An isoleucine on a helix of the target, the DUF4180 domain-containing protein from Nannocystis, is the landmark of this site. The starting nanobody surrounds it with side chains from both its framework and its binding loops, the CDRs.

Target sequence: MTAPQLRQIGATQILVLPDTGPSIGTVDDAIQLIGDASGSGADTVVIPVARLHSDFLVLRTRMAGEFTQKFVIYQRRLVLLGDLSLALIDSDALRDYVREANRGDSVWFFADWPELERRLAGDPG

Starting nanobody: QVQLVESGGGLVQAGGSLRLSCAASESLSSIYHIGWFRQAPGPEREFVATIRLGEDKLYYRNSVKGRFTISRDNAKNTVYLQMNNMKPEDTAVYYCAALLRTRYSLGDVKVYWGQGTQVTVSS

Co-folded model of the target and the binder:
């Protein structure tokens, strides 16, 4: 897959980014993705974790915070999709961040597509 | 609640081999991701080799690819690290760590660490 694709799960319209492509993490990246989602009618953007800049989940860099803040401001949901279990083993702070994010409605972390589908079907996860 | 016991550490000459074992107190089927981390003298612990057990997916630090192999024995609830062609920079305390999921969400996890086993590579 080399281009974003639209998918629908129930009432949720999702812009799904491909697994390969340029590194994603800057505020400019977020603004562009939000624009692409708006133009496509998507309320949710799924970014595979493999696309993220290597510093994205290093919380002291503030990259994730600045990126995700744009999604909150522009009222679009961000889903970071992929297996983070290795990083979660090594970072208490990341575990806390992911736990709190998944309790809300704006930024979600799921290991795979079925987990996202269960959450969108109403399973609080 | 999960105990992890490492064994197999010791002194080895550069170019030599060593095999570490990590015995888990629970069935490996209850563990989502398990493997090896190491800490040399200095501030930072680093991942070495891990396995996501449901998919049998293996992860290796680039500096150990081709030299180290992670494997498992479900009947013994044990994960192994075969370390070949060892180098002085491999010297560290090696830890086994396991991540268990209490729900399907990545936000609901528990992590357990073993006590560590010293590996020293002499030149």
């Amino acid at each position: 897959m080399t281009a974003p694709q639209l998918r629908q799960i129930g009432a949720t319209q999702i812009l799904v980014l491909p697994d390969t492509g340029p590194s994603i993490g800057t505020v400019d990246d977020a603004i562009q993705l939000i624009g692409d989602a708006s133009g496509s009618g998507a309320d949710t953007v799924v970014i595979p974790v493999a696309r993220l800049h290597s510093d994205f989940l290093v919380l002291r860099t503030r990259m994730a915070g600045e990126f995700t803040q744009k999604f909150v401001i522009y009222q679009r949901r961000l889903v970071l999709l992929g297996d983070l279990s290795l990083a979660l083993i090594d970072s208490d702070a990341l575990r806390d961040y992911v736990r709190e994010a998944n309790r809300g409605d704006s930024v979600w972390f799921f290991a795979d597509w079925p987990e996202l589908e269960r959450r969108l079907a109403g399973d609080p996860g | 609640q999960v105990q992890l016991v490492e064994s197999g550490g010791g002194l080895v000459q550069a170019g030599g081999s060593l095999r570490l074992s990590c015995a888990a107190s629970e069935s490996l089927s209850s563990i989502y991701h398990i493997g090896w981390f190491r800490q040399a003298p200095g501030p930072e612990r680093e991942f070495v080799a891990t396995i996501r057990l449901g998919e049998d997916k293996l992860y290796y630090r680039n500096s150990v690819k081709g030299r180290f192999t992670i494997s498992r024995d479900n009947a013994k609830n044990t994960v192994y690290l075969q370390m070949n062609n060892m180098k002085p920079e491999d010297t560290a305390v090696y830890y086994c760590a396991a991540l268990l999921r209490t729900r399907y969400s990545l936000g609901d996890v528990k992590v357990y660490w073993g006590q560590g086993t010293q590996v020293t590579v002499s030149s």

Every structure and outcome here reflects a computer model's picture of the interface, and none is a laboratory measurement. Residues are numbered sequentially along each chain, not by an antibody scheme. Each candidate mutates the template, the best nanobody so far, and is compared with it.

## Candidate 1

What happens with His33Gln in CDR1, plus Leu99Gly and Arg103Gln in CDR3?

Prediction: Predicted affinity falls sharply, and no reliable pose emerges. In the template, His33 hydrogen-bonds to target Ser85 and joins Leu99 against target Ile89, while Arg103 touches target Gly125. Glycine removes a hydrophobic side chain from the heart of the site, a plausible cost, though any of the mutations could contribute.

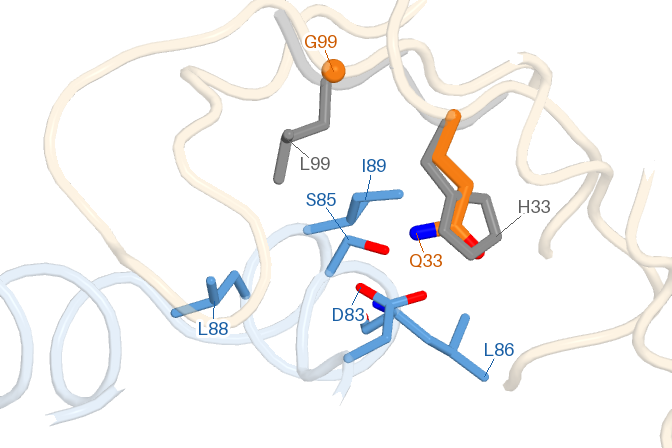
His33Gln and Leu99Gly laid onto the template's pose near target Ser85, Leu88 and Ile89, with old side chains gray, new ones orange and target residues blue. In every panel, a dashed line is a polar contact in that particular model; the text follows the consensus of the predictions, so the two can differ.

## Candidate 2

How does Glu55Leu in CDR2 fare?

Prediction: It comes out ahead and becomes the template. Neither side chain touches the target steadily, so direct contacts do not explain the gain. Elsewhere, binder Thr50 meets target Leu86, while binder Arg52 and Ser105 lose some packing. Removing a negative charge from a loop near target Asp83 may help.

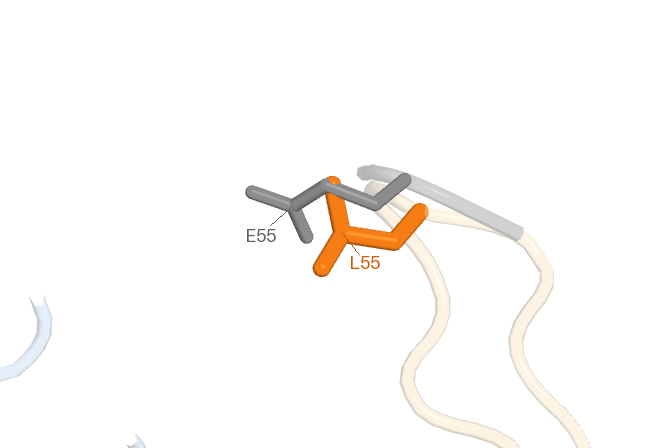
Glu55Leu, with no target residue near enough to draw.

## Candidate 3

What does Tyr32Ser do in CDR1?

Prediction: It is expected to hurt badly. The template's tyrosine rests against target Ser85, and with serine the nanobody cannot be placed with confidence. As this is the only mutation, the broad ring appears to supply packing or loop support that a small hydroxyl side chain cannot.

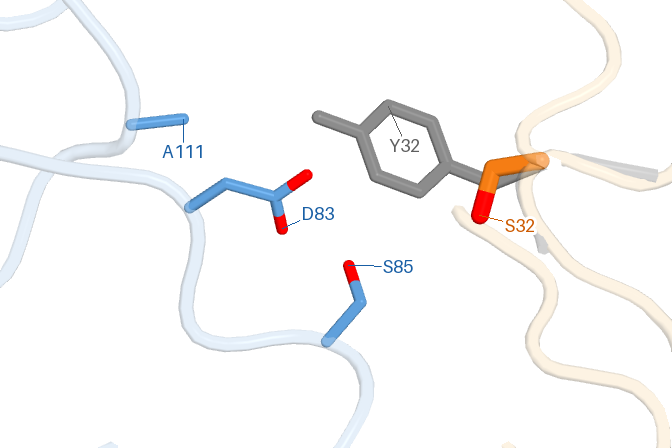
Tyr32Ser beside target Asp83, Ser85 and Ala111.

## Candidate 4

How does CDR3 respond to Arg103Ala, Gly107Glu and Val111Leu?

Prediction: Predicted affinity is far lower, and the pose is uncertain. In the template, Arg103 hydrogen-bonds to the backbone of target Gly125, Gly107 grazes target Val98, Arg99 and Asn102, and Val111 lies against target Ile89 and Arg95. Glutamate or leucine may crowd these helical surfaces, but the effects cannot be separated.

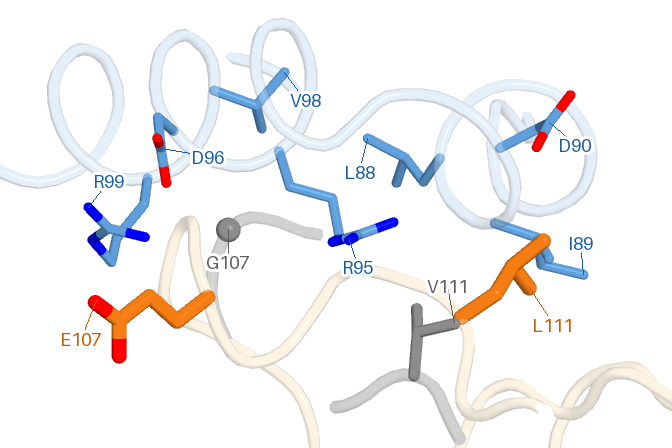
Val111Leu and Gly107Glu laid onto the template's pose near target Ile89, Arg95, Val98 and Arg99.

## Candidate 5

What follows from Asp56Ser in CDR2 with Leu106Trp in CDR3?

Prediction: Predicted affinity rises, and both mutations enter the template. Binder Leu106 sits among target Leu84, Leu88, Phe109, Phe110 and Ala111. Tryptophan keeps these neighbors, reaches target Asp83 and Ser85, and hydrogen-bonds to the backbone of target Gly82 and Phe110. Its own backbone also pairs with that of target Phe109.

A large ring bearing a hydrogen-bond donor suits a hydrophobic pocket edged with backbone groups. Position 56 has no lasting contact before or after, making tryptophan the likelier cause, although it is not tested alone.

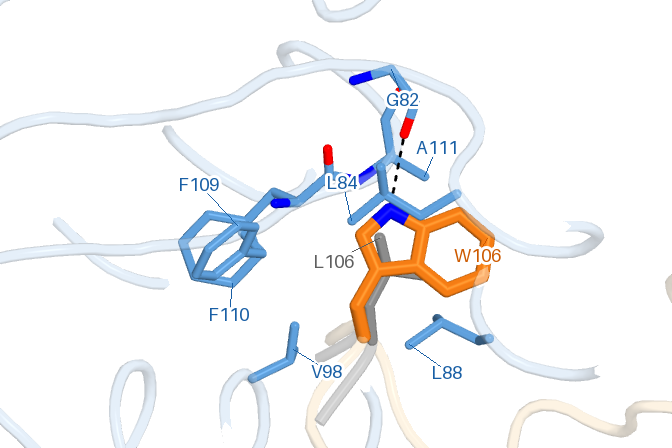
Leu106Trp among target Gly82, Leu84, Leu88, Phe109 and Phe110.

## Candidate 6

Where do Arg52Asn in CDR2 and Leu100Ile and Arg103Gly in CDR3 leave the design?

Prediction: It comes out ahead, and all three are carried forward. Binder position 52 trades a salt bridge with target Asp83 for hydrogen bonds to Asp83 and Ser85, and binder Leu55 now leans on that aspartate. A short amide may fit this polar patch better than a long, flexible arginine. Positions 100 and 103 make no steady contact in either design, but could contribute through loop shape.

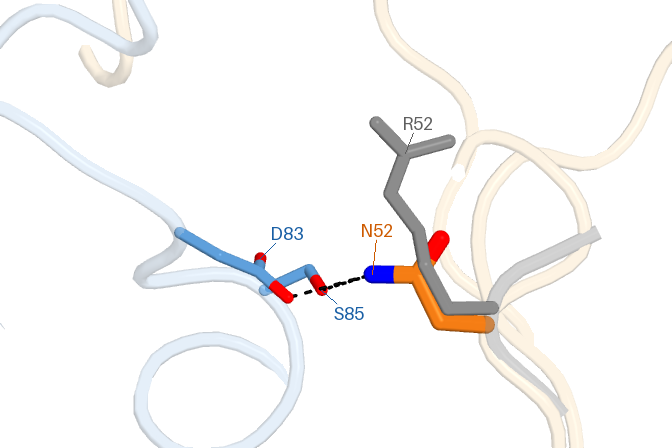
Arg52Asn beside target Asp83 and Ser85.

## Candidate 7

What if Ser56Asp and Trp106Leu restore two starting residues?

Prediction: Predicted affinity falls steeply. Leucine still touches target Leu84, Phe109, Phe110 and Ala111, but loses tryptophan's hydrogen bonds and its reach to target Asp83, Ser85 and Leu88. Position 56 stays out of steady contact. A new salt bridge from binder Arg45 to target Asp90 does not appear to compensate for the emptier pocket.

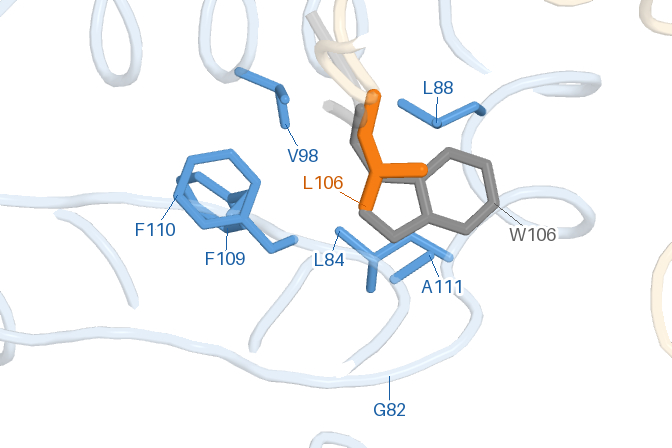
Trp106Leu among target Leu84, Leu88, Phe109 and Phe110.

## Candidate 8

What is the effect of Asn52Phe in CDR2?

Prediction: Predicted affinity is lower. Phenylalanine lies against target Asp83 but cannot form asparagine's hydrogen bonds to Asp83 and Ser85, and binder Leu55 loses its contact too. This patch seems to prefer a polar partner to hydrophobic bulk.

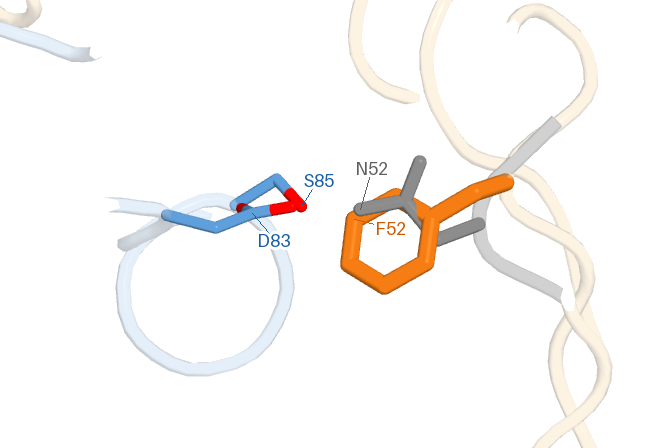
Asn52Phe next to target Asp83 and Ser85.

## Candidate 9

How do Leu99Trp, Ser105Leu and Gly107Leu fare together in CDR3?

Prediction: They come out far behind, without a dependable pose. In the template, Leu99 fits against target Ser85, Leu88 and Ile89, Ser105 hydrogen-bonds to target Asn102, and Gly107 skims the helix carrying that asparagine. Every mutation adds bulk, and Ser105Leu also removes a hydroxyl. Crowding is plausible, but no single mutation can be blamed.

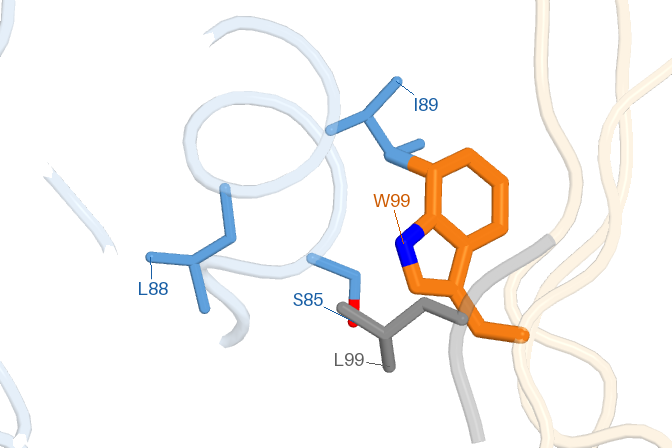
Leu99Trp beside target Ser85, Leu88 and Ile89.

## Candidate 10

What does Ser105Asn do on its own in CDR3?

Prediction: Predicted affinity is about level, and the template keeps serine. Asparagine preserves the hydrogen bond to target Asn102 and the contact with target Phe110, and adds packing against Asn102. Either small polar residue seems able to fill this role.

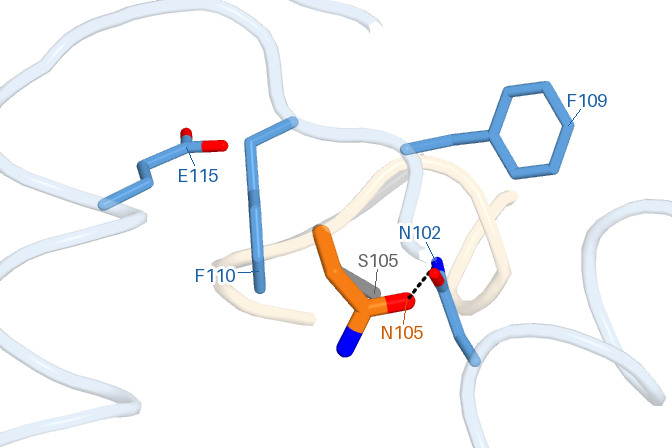
Ser105Asn near target Asn102, Phe109, Phe110 and Glu115.

## Candidate 11

What comes of Leu99Phe, Tyr104His and Val111Ala in CDR3?

Prediction: The set is expected to hurt greatly, and it yields no trustworthy pose. The template's Leu99 and Val111 both touch target Ile89, while its Tyr104 rests on target Arg118. A rigid ring at 99 and a shorter side chain at 111 may spoil the fit around the isoleucine, though histidine could also play a part.

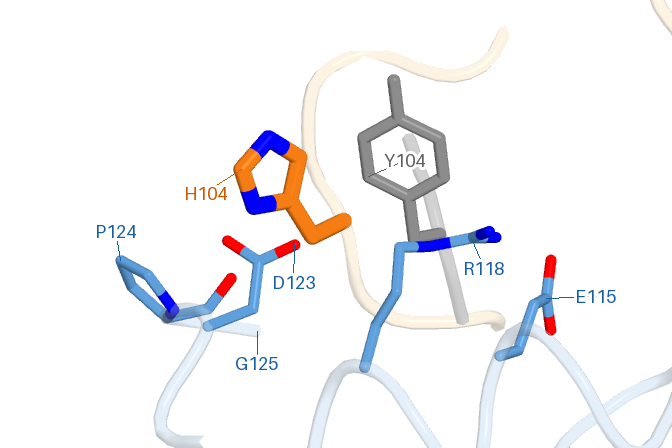
Tyr104His near target Glu115, Arg118 and Asp123.

## Candidate 12

How does the same loop take Tyr104Ser, Ser105Gly and Val109Pro?

Prediction: Predicted affinity falls. Binder position 104 lets go of target Arg118, and position 105 loses its hydrogen bond to target Asn102. Proline keeps valine's contact with target Arg95, but binder Trp106 loses its bond to the backbone of target Phe110. Lost contacts and altered loop flexibility may both matter.

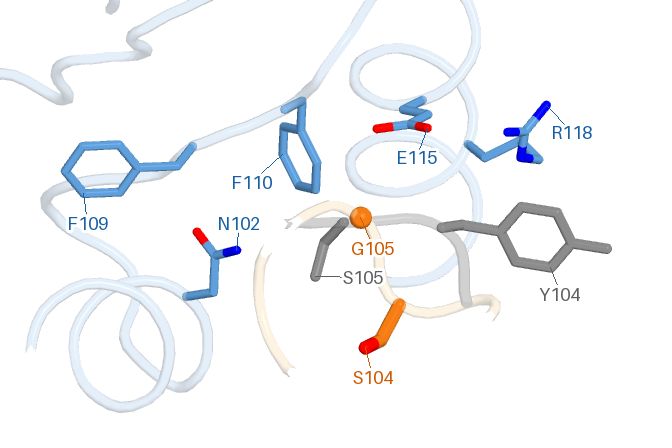
Ser105Gly and Tyr104Ser near target Asn102, Phe110 and Arg118.

## Candidate 13

What happens when Leu55Asn in CDR2 accompanies Trp106Tyr in CDR3?

Prediction: The pair comes out far behind. Tyrosine retains much of the pocket packing and hydrogen-bonds to the backbone of target Gly82 and Leu84, but lacks tryptophan's bonds to target Phe109 and Phe110. Binder Asn55 only brushes target Asp83, where leucine packs, and binder Asn52 loses its bond to target Ser85. Either mutation, or both, could account for the drop.

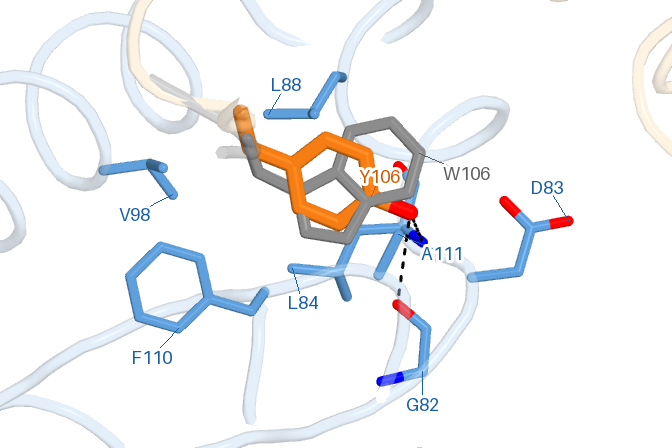
Trp106Tyr among target Gly82, Leu84, Leu88 and Phe110.

## Candidate 14

What does Ala97Trp do at the base of CDR3?

Prediction: Predicted affinity is much lower. Alanine scarcely reaches target Ile89, whereas tryptophan presses on target Ser85, Leu86 and Ile89. Its neighbors rearrange, however: binder His33 leaves Ile89, and binder Tyr32 and Asn52 lose their respective packing and hydrogen bond with Ser85. The ring probably wedges apart an existing fit, so its added contacts bring no net benefit.

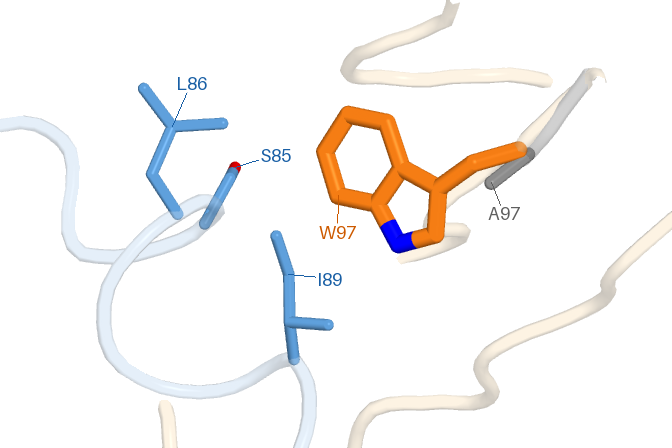
Ala97Trp, with the template laid onto the new pose, beside target Ser85, Leu86 and Ile89.

## Candidate 15

How do Gly103Ser and Trp106Leu fare in CDR3?

Prediction: Predicted affinity falls a long way. Position 103 has no stable contact with either residue, while leucine again gives up tryptophan's hydrogen bonds and wider packing. Candidate 7 shares only Trp106Leu and drops heavily too, which points to that mutation as the likely cause.

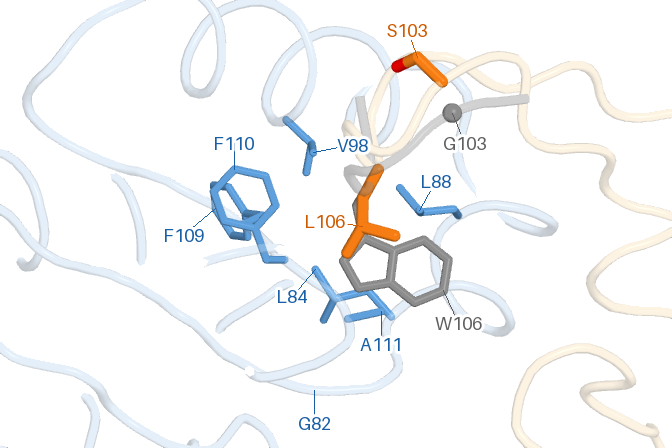
Trp106Leu and Gly103Ser, with target Gly82, Leu84, Leu88, Phe109 and Phe110.

## What this target wants

The best design overall is candidate 6, which carries Arg52Asn, Glu55Leu, Asp56Ser, Leu100Ile, Arg103Gly and Leu106Trp. Its predicted affinity is far higher than the starting nanobody's, and its interface is modelled with confidence.

Final nanobody: QVQLVESGGGLVQAGGSLRLSCAASESLSSIYHIGWFRQAPGPEREFVATINLGLSKLYYRNSVKGRFTISRDNAKNTVYLQMNNMKPEDTAVYYCAALIRTGYSWGDVKVYWGQGTQVTVSS

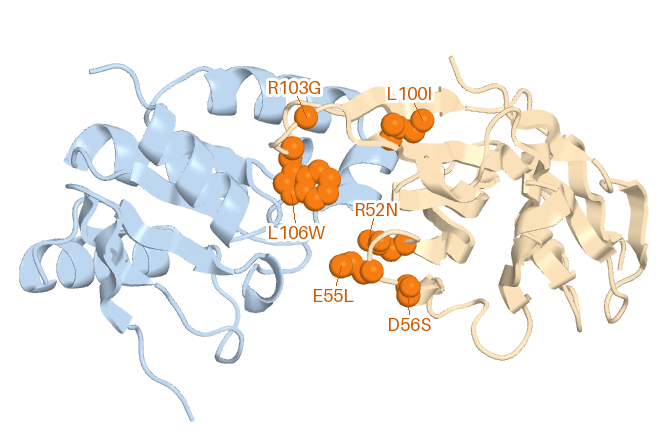
The whole final complex, with the target pale blue, the binder pale orange and side chains that differ from the start as orange spheres.

The predictions favor tryptophan at binder position 106, where it fills the pocket between target Leu84, Leu88, Phe109 and Phe110 and bonds to the surrounding backbone. They favor asparagine at 52 for target Asp83 and Ser85, leucine over glutamate at 55, and tyrosine over serine at 32. At 105, either serine or asparagine can partner target Asn102.

Around target Ile89, the favored design keeps the close fit of binder His33, Phe37, Leu99, Val111 and Trp113, with a small alanine at 97. Further out, binder Arg101 pairs with target Glu115, and binder Tyr104 rests on target Arg118.

Single mutations argue against tryptophan at 97, phenylalanine at 52 and serine at 32. With less certainty, because the mutations come in groups, the predictions also disfavor shrinking Trp106, resizing Leu99 or Val111, enlarging Gly107, and trimming the side chains at 104 and 105.